Engineer: The site on this KOW domain-containing protein from Halalkalibacter mixes acids, arginines and amides with a few hydrophobic side chains. How can a nanobody cover the greasy parts while satisfying the polar groups around them?

The target sequence is: MSDVAEKPEINIQIDDRVEVTKGEYKGEKATVINVYNNTIAVNFDAITQQDGSNLRTVVKHDSYKKITG

The starting nanobody is: QVQLQESGGGLVQPGGSLRLSCAASGSISIYFQMGWYRQAPGKQREQVATITSKGRTKYADSVKGRFTISRDNAKNTVYLQMNSLKPEDTAVYYCNAADAIDLRPGSDSWGQGTQVTVSS

Here is the predicted structure of the unmutated complex.
């Protein structure tokens, strides 16, 4: 008799606020712009590109936490 | 190709108001975020206001309470209502659109800019 694997519950949606908890951008706050099976795409508050716009990247589901504000 | 066209700039006295418009050649609902940036001579471009597809807004501290960003998806247009204008608001104002899918650096779309001058 085999165990049934359960997928983690993903409780995140577009426009949610997050803080990155692992990796290069640990501690940075962002807004969720897309949700994928294994990652989210985020737009950072404080990290800008050369053209002055905000940096966007992907973050794995184990590498952020939801925040308020 | 998506193009952004600003309008509504001009010369205004301190304390006056202007409304900037930015028309997109395609539906703005595909952009996660649209916004206004400004650049005065000799200074770096700075974010003024942004609005997401879900309506979340963000403002530079220097304009909070005076400027209001909005978007009208049916007209494919984003607006910046600028009240209580000060000489420090003098700059070229640029419309910006950020795609939710194309995350590459430099992938944003930009307008050509509209001059706002606040002077006695």
């Amino acid at each position: 008799m085999s165990d049934v694997a359960e997928k983690p519950e993903i409780n995140i949606q577009i426009d949610d606020r997050v803080e990155v908890t692992k990796g290069e951008y640990k501690g940075e706050k962002a807004t969720v712009i897309n949700v994928y099976n294994n990652t989210i795409a985020v737009n950072f508050d404080a990290i800008t590109q050369q053209d002055g716009s905000n940096l966007r990247t992907v973050v794995k589901h184990d590498s952020y936490k939801k925040i308020t504000g | 190709q998506v193009q952004l066209q600003e309008s509504g700039g001009g010369l205004v006295q301190p304390g006056g108001s202007l409304r900037l418009s930015c028309a997109a050649s395609g539906s703005i609902s595909i952009y996660f975020q649209m916004g206004w940036y400004r650049q005065a001579p000799g200074k770096q471009r700075e974010q003024v206001a942004t609005i997401t597809s879900k309506g979340r807004t963000k403002y530079a501290d220097s304009v909070k309470g005076r400027f209001t960003i909005s978007r009208d998806n049916a007209k494919n247009t984003v607006y910046l209502q600028m009240n209580s204008l000060k000489p420090e608001d003098t700059a070229v104002y640029y419309c910006n659109a950020a795609d939710a899918i194309d995350l590459r650096p430099g992938s944003d779309s930009w307008g050509q800019g509209t001059q706002v001058t606040v002077s006695s």

Analyst: It has to match both shape and hydrogen bonding. All structures and outcomes here are computed predictions, not measurements. Numbering runs sequentially along each chain, without an antibody scheme, and every swap is in the binder.

Engineer: Assess whether Arg56Lys+Leu103Glu damages binding.

Analyst: It does; predicted binding suffers badly. The binder's Arg56 in CDR2 forms a salt bridge with target Asp15, while Leu103 in CDR3 rests against target Ala41 and Arg56. The mutant has no reliable placement, so either loss could be responsible.

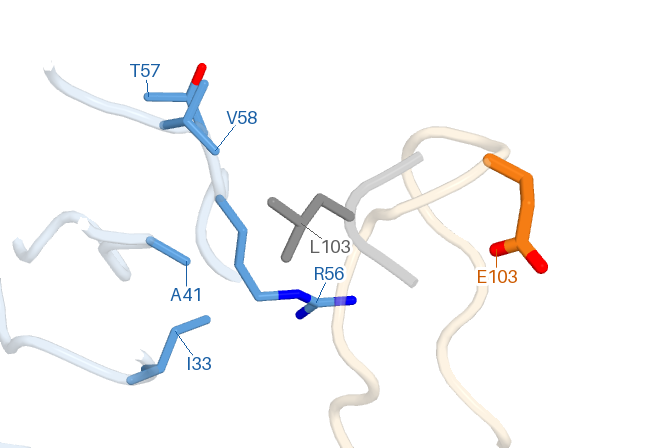
Leu103Glu overlaid on the earlier pose near target Ala41 and Arg56, with the old side chain gray, the new one orange and target residues blue. Each close-up shows one of several predicted models, with close polar atoms joined by dashes; the description keeps to bonds found in a majority of the models.

Engineer: Does Lys58Tyr+Pro105Glu+Gly106Leu leave binding better or worse?

Analyst: Far worse, by prediction. Originally, CDR2's Lys58 hydrogen-bonds to the backbone of target Asp45, Pro105 grazes target Gln49, and Gly106 bonds to that glutamine through its backbone. Replacing proline and glycine may reshape CDR3, but no dependable pose emerges.

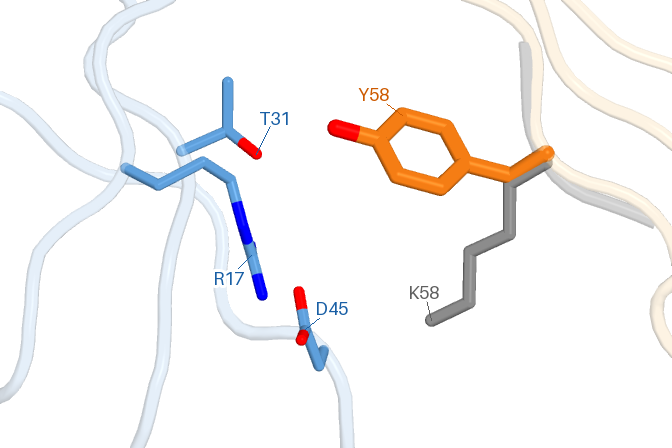
Lys58Tyr overlaid on the earlier pose near target Arg17, Thr31 and Asp45.

Engineer: How does Gly106Phe+Asp108Ser alter recognition?

Analyst: Predicted recognition worsens sharply, leaving the pose uncertain. The swaps add a ring at the CDR3 glycine and remove Asp108's acid, which pairs with target Arg56 and bonds to target Ser53. I can't separate their effects.

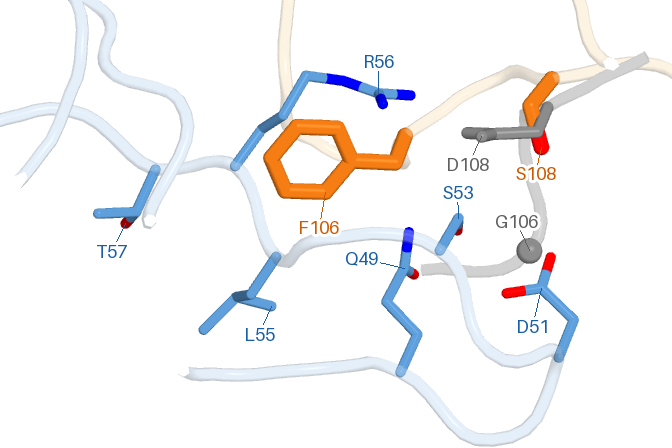
Gly106Phe+Asp108Ser overlaid on the earlier pose near target Gln49, Asp51 and Arg56.

Engineer: Rate Asn96Gly+Gly106His for affinity.

Analyst: Strongly negative, most likely, with no convincing docking. The binder's Asn96 only brushes target Ser53, so suspicion falls on Gly106 again, although a new glycine could also loosen the base of CDR3.

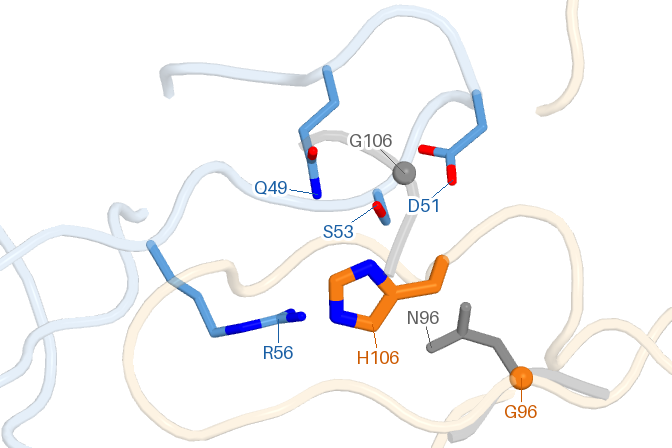
Asn96Gly+Gly106His overlaid on the earlier pose near target Gln49 and Ser53.

Engineer: Does Leu103Tyr+Ser107Pro undermine what the design already does well?

Analyst: Yes, severely, in the prediction, and the binder finds no settled position. Proline lacks the hydroxyl that Ser107 offers for bonding to target Arg56, and tyrosine may be too large for the leucine's spot.

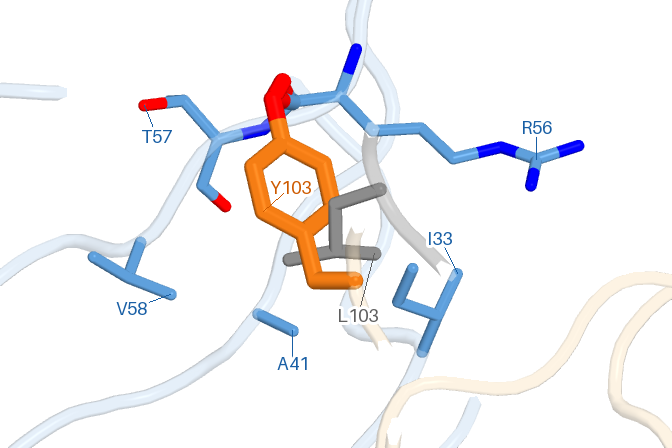
Leu103Tyr near target Ala41, Arg56 and Thr57.

Engineer: With Gly106Asn+Ser107Asn+Asp108Phe, would binding get stronger?

Analyst: No, it is expected to weaken greatly. This rewrites the CDR3 stretch that bonds to target Gln49, Ser53 and Arg56. Without a trustworthy pose, no single swap can be blamed.

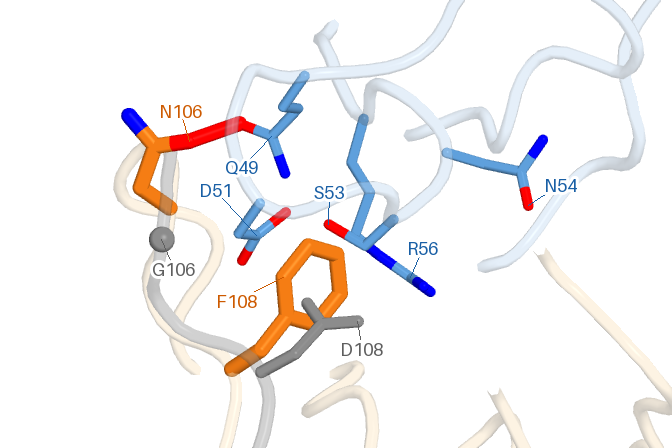
Gly106Asn and Asp108Phe near target Gln49, Ser53 and Arg56.

Engineer: Assess whether Phe32Tyr+Arg56Asn damages binding.

Analyst: It does; predicted binding suffers. In CDR1, Tyr32 keeps the phenylalanine's contact with target Ile33 but loses target Asn43. The shorter, neutral Asn56 hydrogen-bonds to target Asp15 but cannot form the salt bridge. The starting nanobody remains the best design so far.

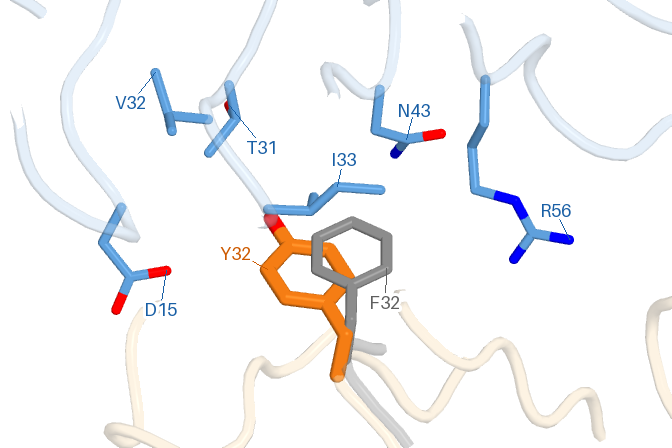
Phe32Tyr near target Ile33 and Asn43.

Engineer: Is binding better or worse with Thr52Tyr+Lys54Arg+Ile101Leu?

Analyst: Far better, by prediction, and all three swaps carry forward. In CDR2, Thr52 bonds to target Asp15, whereas Tyr52 lies across target Thr31, Ile33 and Asn43 and hydrogen-bonds to that asparagine. A broad ring plausibly suits this partly hydrophobic patch. Arg54 keeps the lysine's contact with target Asp15 and also reaches target Ile14, while Leu101 stays peripheral. The binder's Phe32 loses its contacts and its Arg56 loses the salt bridge, so neither looks essential here.

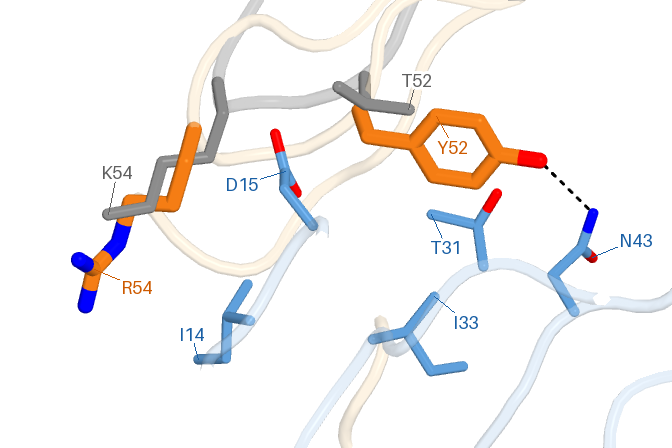
Thr52Tyr+Lys54Arg near target Ile14, Asp15, Thr31, Ile33 and Asn43.

Engineer: How does Tyr52Thr+Arg56Asn alter recognition?

Analyst: Predicted recognition worsens greatly. Thr52 makes no lasting contact, and Asn56 only skims target Asp15, where the arginine hydrogen-bonds. The binder's Phe32 returns to target Ile33 and Asn43, apparently without compensating.

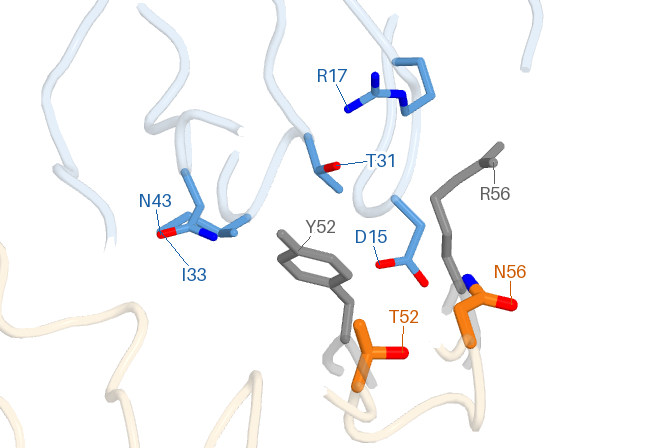
Tyr52Thr+Arg56Asn near target Asp15, Arg17, Ile33 and Asn43.

Engineer: Rate Lys58His+Asp108Ser for affinity.

Analyst: Positive, most likely, and this becomes the best design so far. Lys58 merely leans on target Asp45, while His58 also hydrogen-bonds to it. Ser108 gives up the salt bridge with target Arg56 but removes a negative charge beside target Asp51. Either the added bond or the eased repulsion could explain the gain.

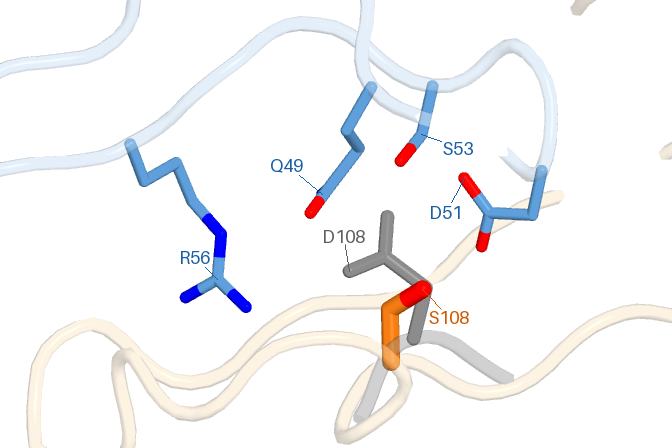
Asp108Ser near target Asp51, Ser53 and Arg56.

Engineer: Does Tyr52Asp+Ser53Arg+Pro105Trp undermine that design?

Analyst: Yes, heavily, in the prediction, and the pose shifts. Asp52 hardly reaches target Thr31, abandoning the ring's patch. The binder's Arg53 gains a salt bridge with target Asp15, and Trp105 makes only glancing contact. The new charge pair seems unable to offset the lost packing.

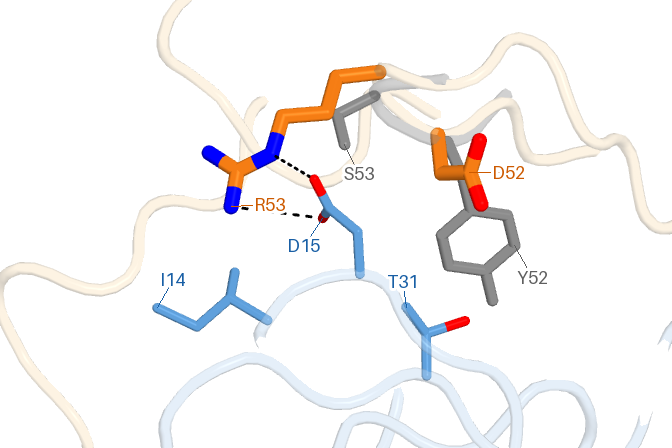
Tyr52Asp and Ser53Arg near target Ile14, Asp15 and Thr31, with the old binder overlaid on the mutant's pose.

Engineer: Would Tyr52Thr+Arg56Asn strengthen binding now that His58 and Ser108 are present?

Analyst: No, it is predicted to weaken drastically, this time with no credible pose. Those residues apparently cannot replace the ring over target Ile33 and the arginine beside target Asp15.

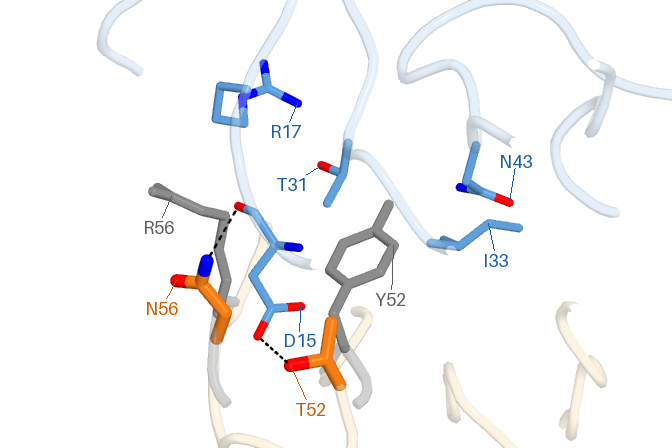
Tyr52Thr+Arg56Asn near target Asp15, Thr31, Ile33 and Asn43.

Engineer: Assess whether Arg56Leu+Asp99Glu+Leu101Gln damages binding.

Analyst: It does; predicted binding suffers badly, and the placement is unresolved. Leucine cannot make the arginine's side-chain bond to the backbone of target Asp15. In CDR3, Asp99 bonds to target Arg56 through its backbone and Leu101 scarcely meets the target, so I suspect the leucine swap most.

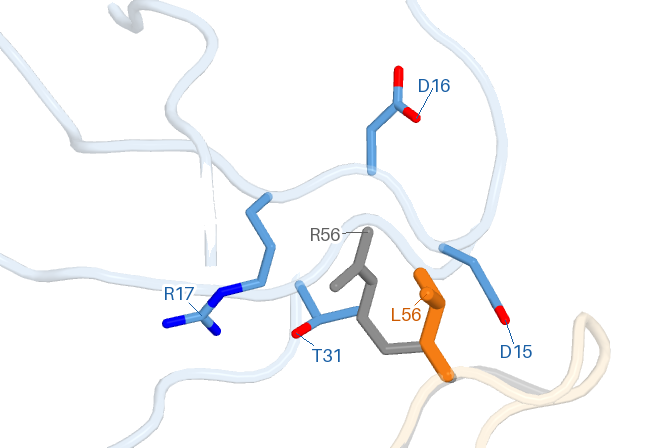
Arg56Leu overlaid on the earlier pose near target Asp15 and Arg17.

Engineer: Does Ser53Arg+Asp99Asn leave binding better or worse?

Analyst: Neither; predicted binding is about equal, and the swaps are not kept. Where the serine makes little contact, Arg53 meets target Ile14 and bonds to target Asp15 and Ile33, yet the extra contacts bring no gain. Asn99 retains the backbone bond to target Arg56, suggesting its charge is dispensable. Arg53's tolerance here also points toward Asp52 or Trp105 in the earlier loss.

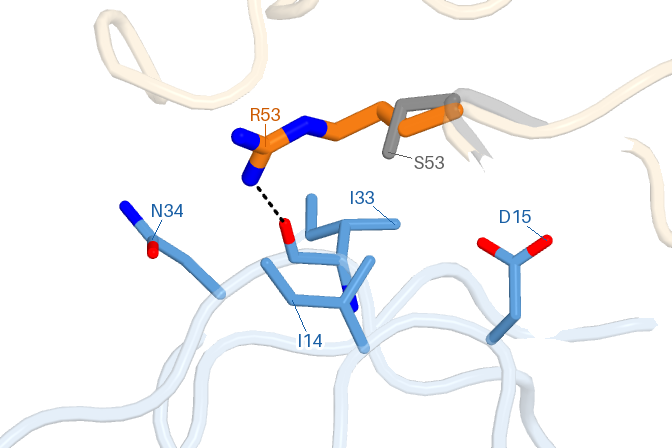
Ser53Arg near target Ile14, Asp15 and Ile33.

Engineer: How does Tyr52Thr+Ser108Asp alter recognition?

Analyst: Predicted recognition worsens markedly. Asp108 restores the salt bridge with target Arg56, but Thr52 leaves the patch around target Ile33. Since Asp108 is also present in the earlier large improvement, losing the ring probably matters more.

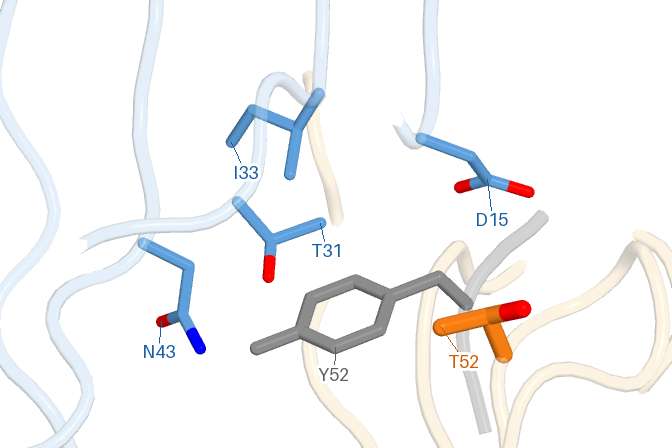
Tyr52Thr near target Asp15, Thr31, Ile33 and Asn43.

Engineer: Rate Tyr31Phe+Ser107Asp for affinity.

Analyst: Strongly negative, most likely. CDR1's Tyr31 touches target Ile14 and Asn34, while Phe31 holds no steady contact. Asp107 loses the serine's bond to target Arg56 despite its complementary charge, and Asp99's backbone bond there goes too.

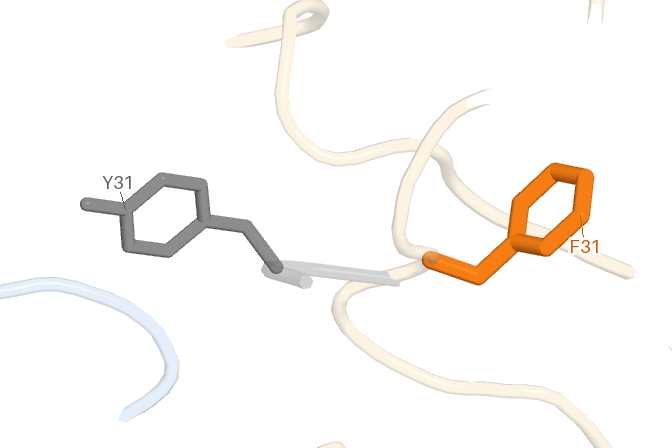
Tyr31Phe with the old binder overlaid on the mutant's pose and no target residue near enough to draw.

Engineer: Does Leu103Ile+Ser107Tyr undermine the best design so far?

Analyst: Yes, the prediction is worse. Ile103 keeps the leucine's contacts with target Arg56 and Thr57 and adds target Ala41. Bulky Tyr107 loses the hydrogen bond to that arginine, making it the likelier cause.

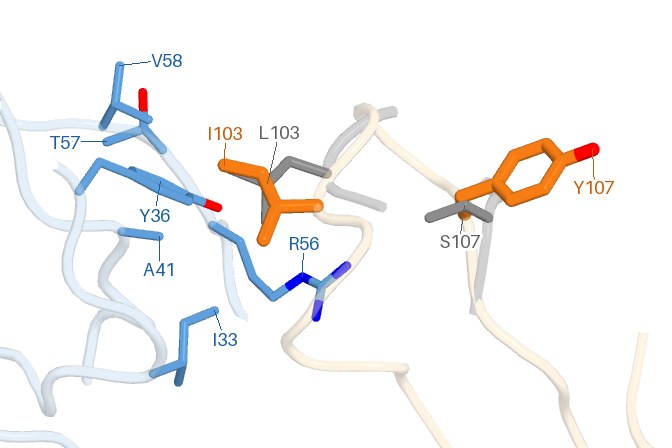
Leu103Ile+Ser107Tyr near target Ala41, Arg56 and Thr57.

Engineer: With Tyr31Asn+Tyr52Phe+Gly106Glu, would binding get stronger?

Analyst: No, predicted binding stays about the same, and the swaps are not kept. Phe52 covers the same patch without bonding to target Asn43, suggesting the ring matters more than the hydroxyl. Neither Asn31 nor Glu106 holds a steady contact. So Tyr31 looks dispensable, which casts more suspicion on Ser107Asp, and glycine is not required at 106 in this background.

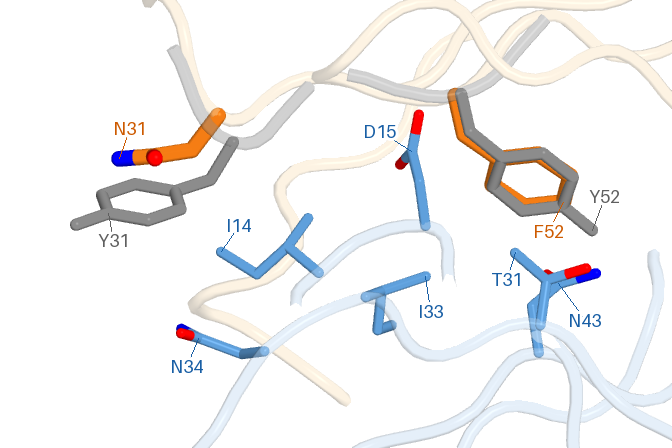
Tyr52Phe and Tyr31Asn near target Ile14, Ile33, Asn34 and Asn43.

Engineer: Which design comes out best overall?

Analyst: The one carrying Thr52Tyr+Lys54Arg+Lys58His+Ile101Leu+Asp108Ser, predicted to bind far better than the start, with a confidently modelled interface.

Its sequence is: QVQLQESGGGLVQPGGSLRLSCAASGSISIYFQMGWYRQAPGKQREQVATIYSRGRTHYADSVKGRFTISRDNAKNTVYLQMNSLKPEDTAVYYCNAADALDLRPGSSSWGQGTQVTVSS

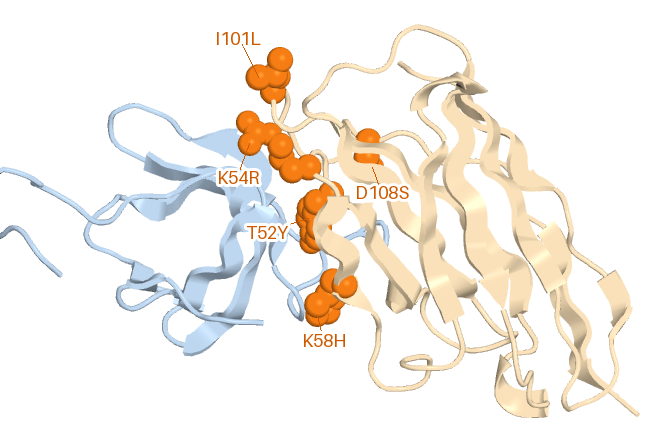
The final complex, with the target pale blue, the binder pale orange and side chains that differ from the start as orange spheres.

Engineer: What does this target want from a binder?

Analyst: The predictions favor an aromatic ring at binder position 52, covering target Thr31, Ile33 and Asn43. They favor arginines at 54 and 56 beside target Asp15, and His58 against target Asp45 together with a neutral Ser108 near target Asp51. Around target Arg56, they favor CDR3 backbone bonds, an aliphatic side chain at 103 and a small hydrogen-bonding serine at 107. The framework's Tyr37 and Trp110 meet the target loop from Asp51 to Asn54, though neither is varied.

Avoid shrinking 52, replacing the binder's Arg56 or Ser107, or trading packing for a salt bridge. Because every mutant combines swaps, these single-position preferences remain inferences.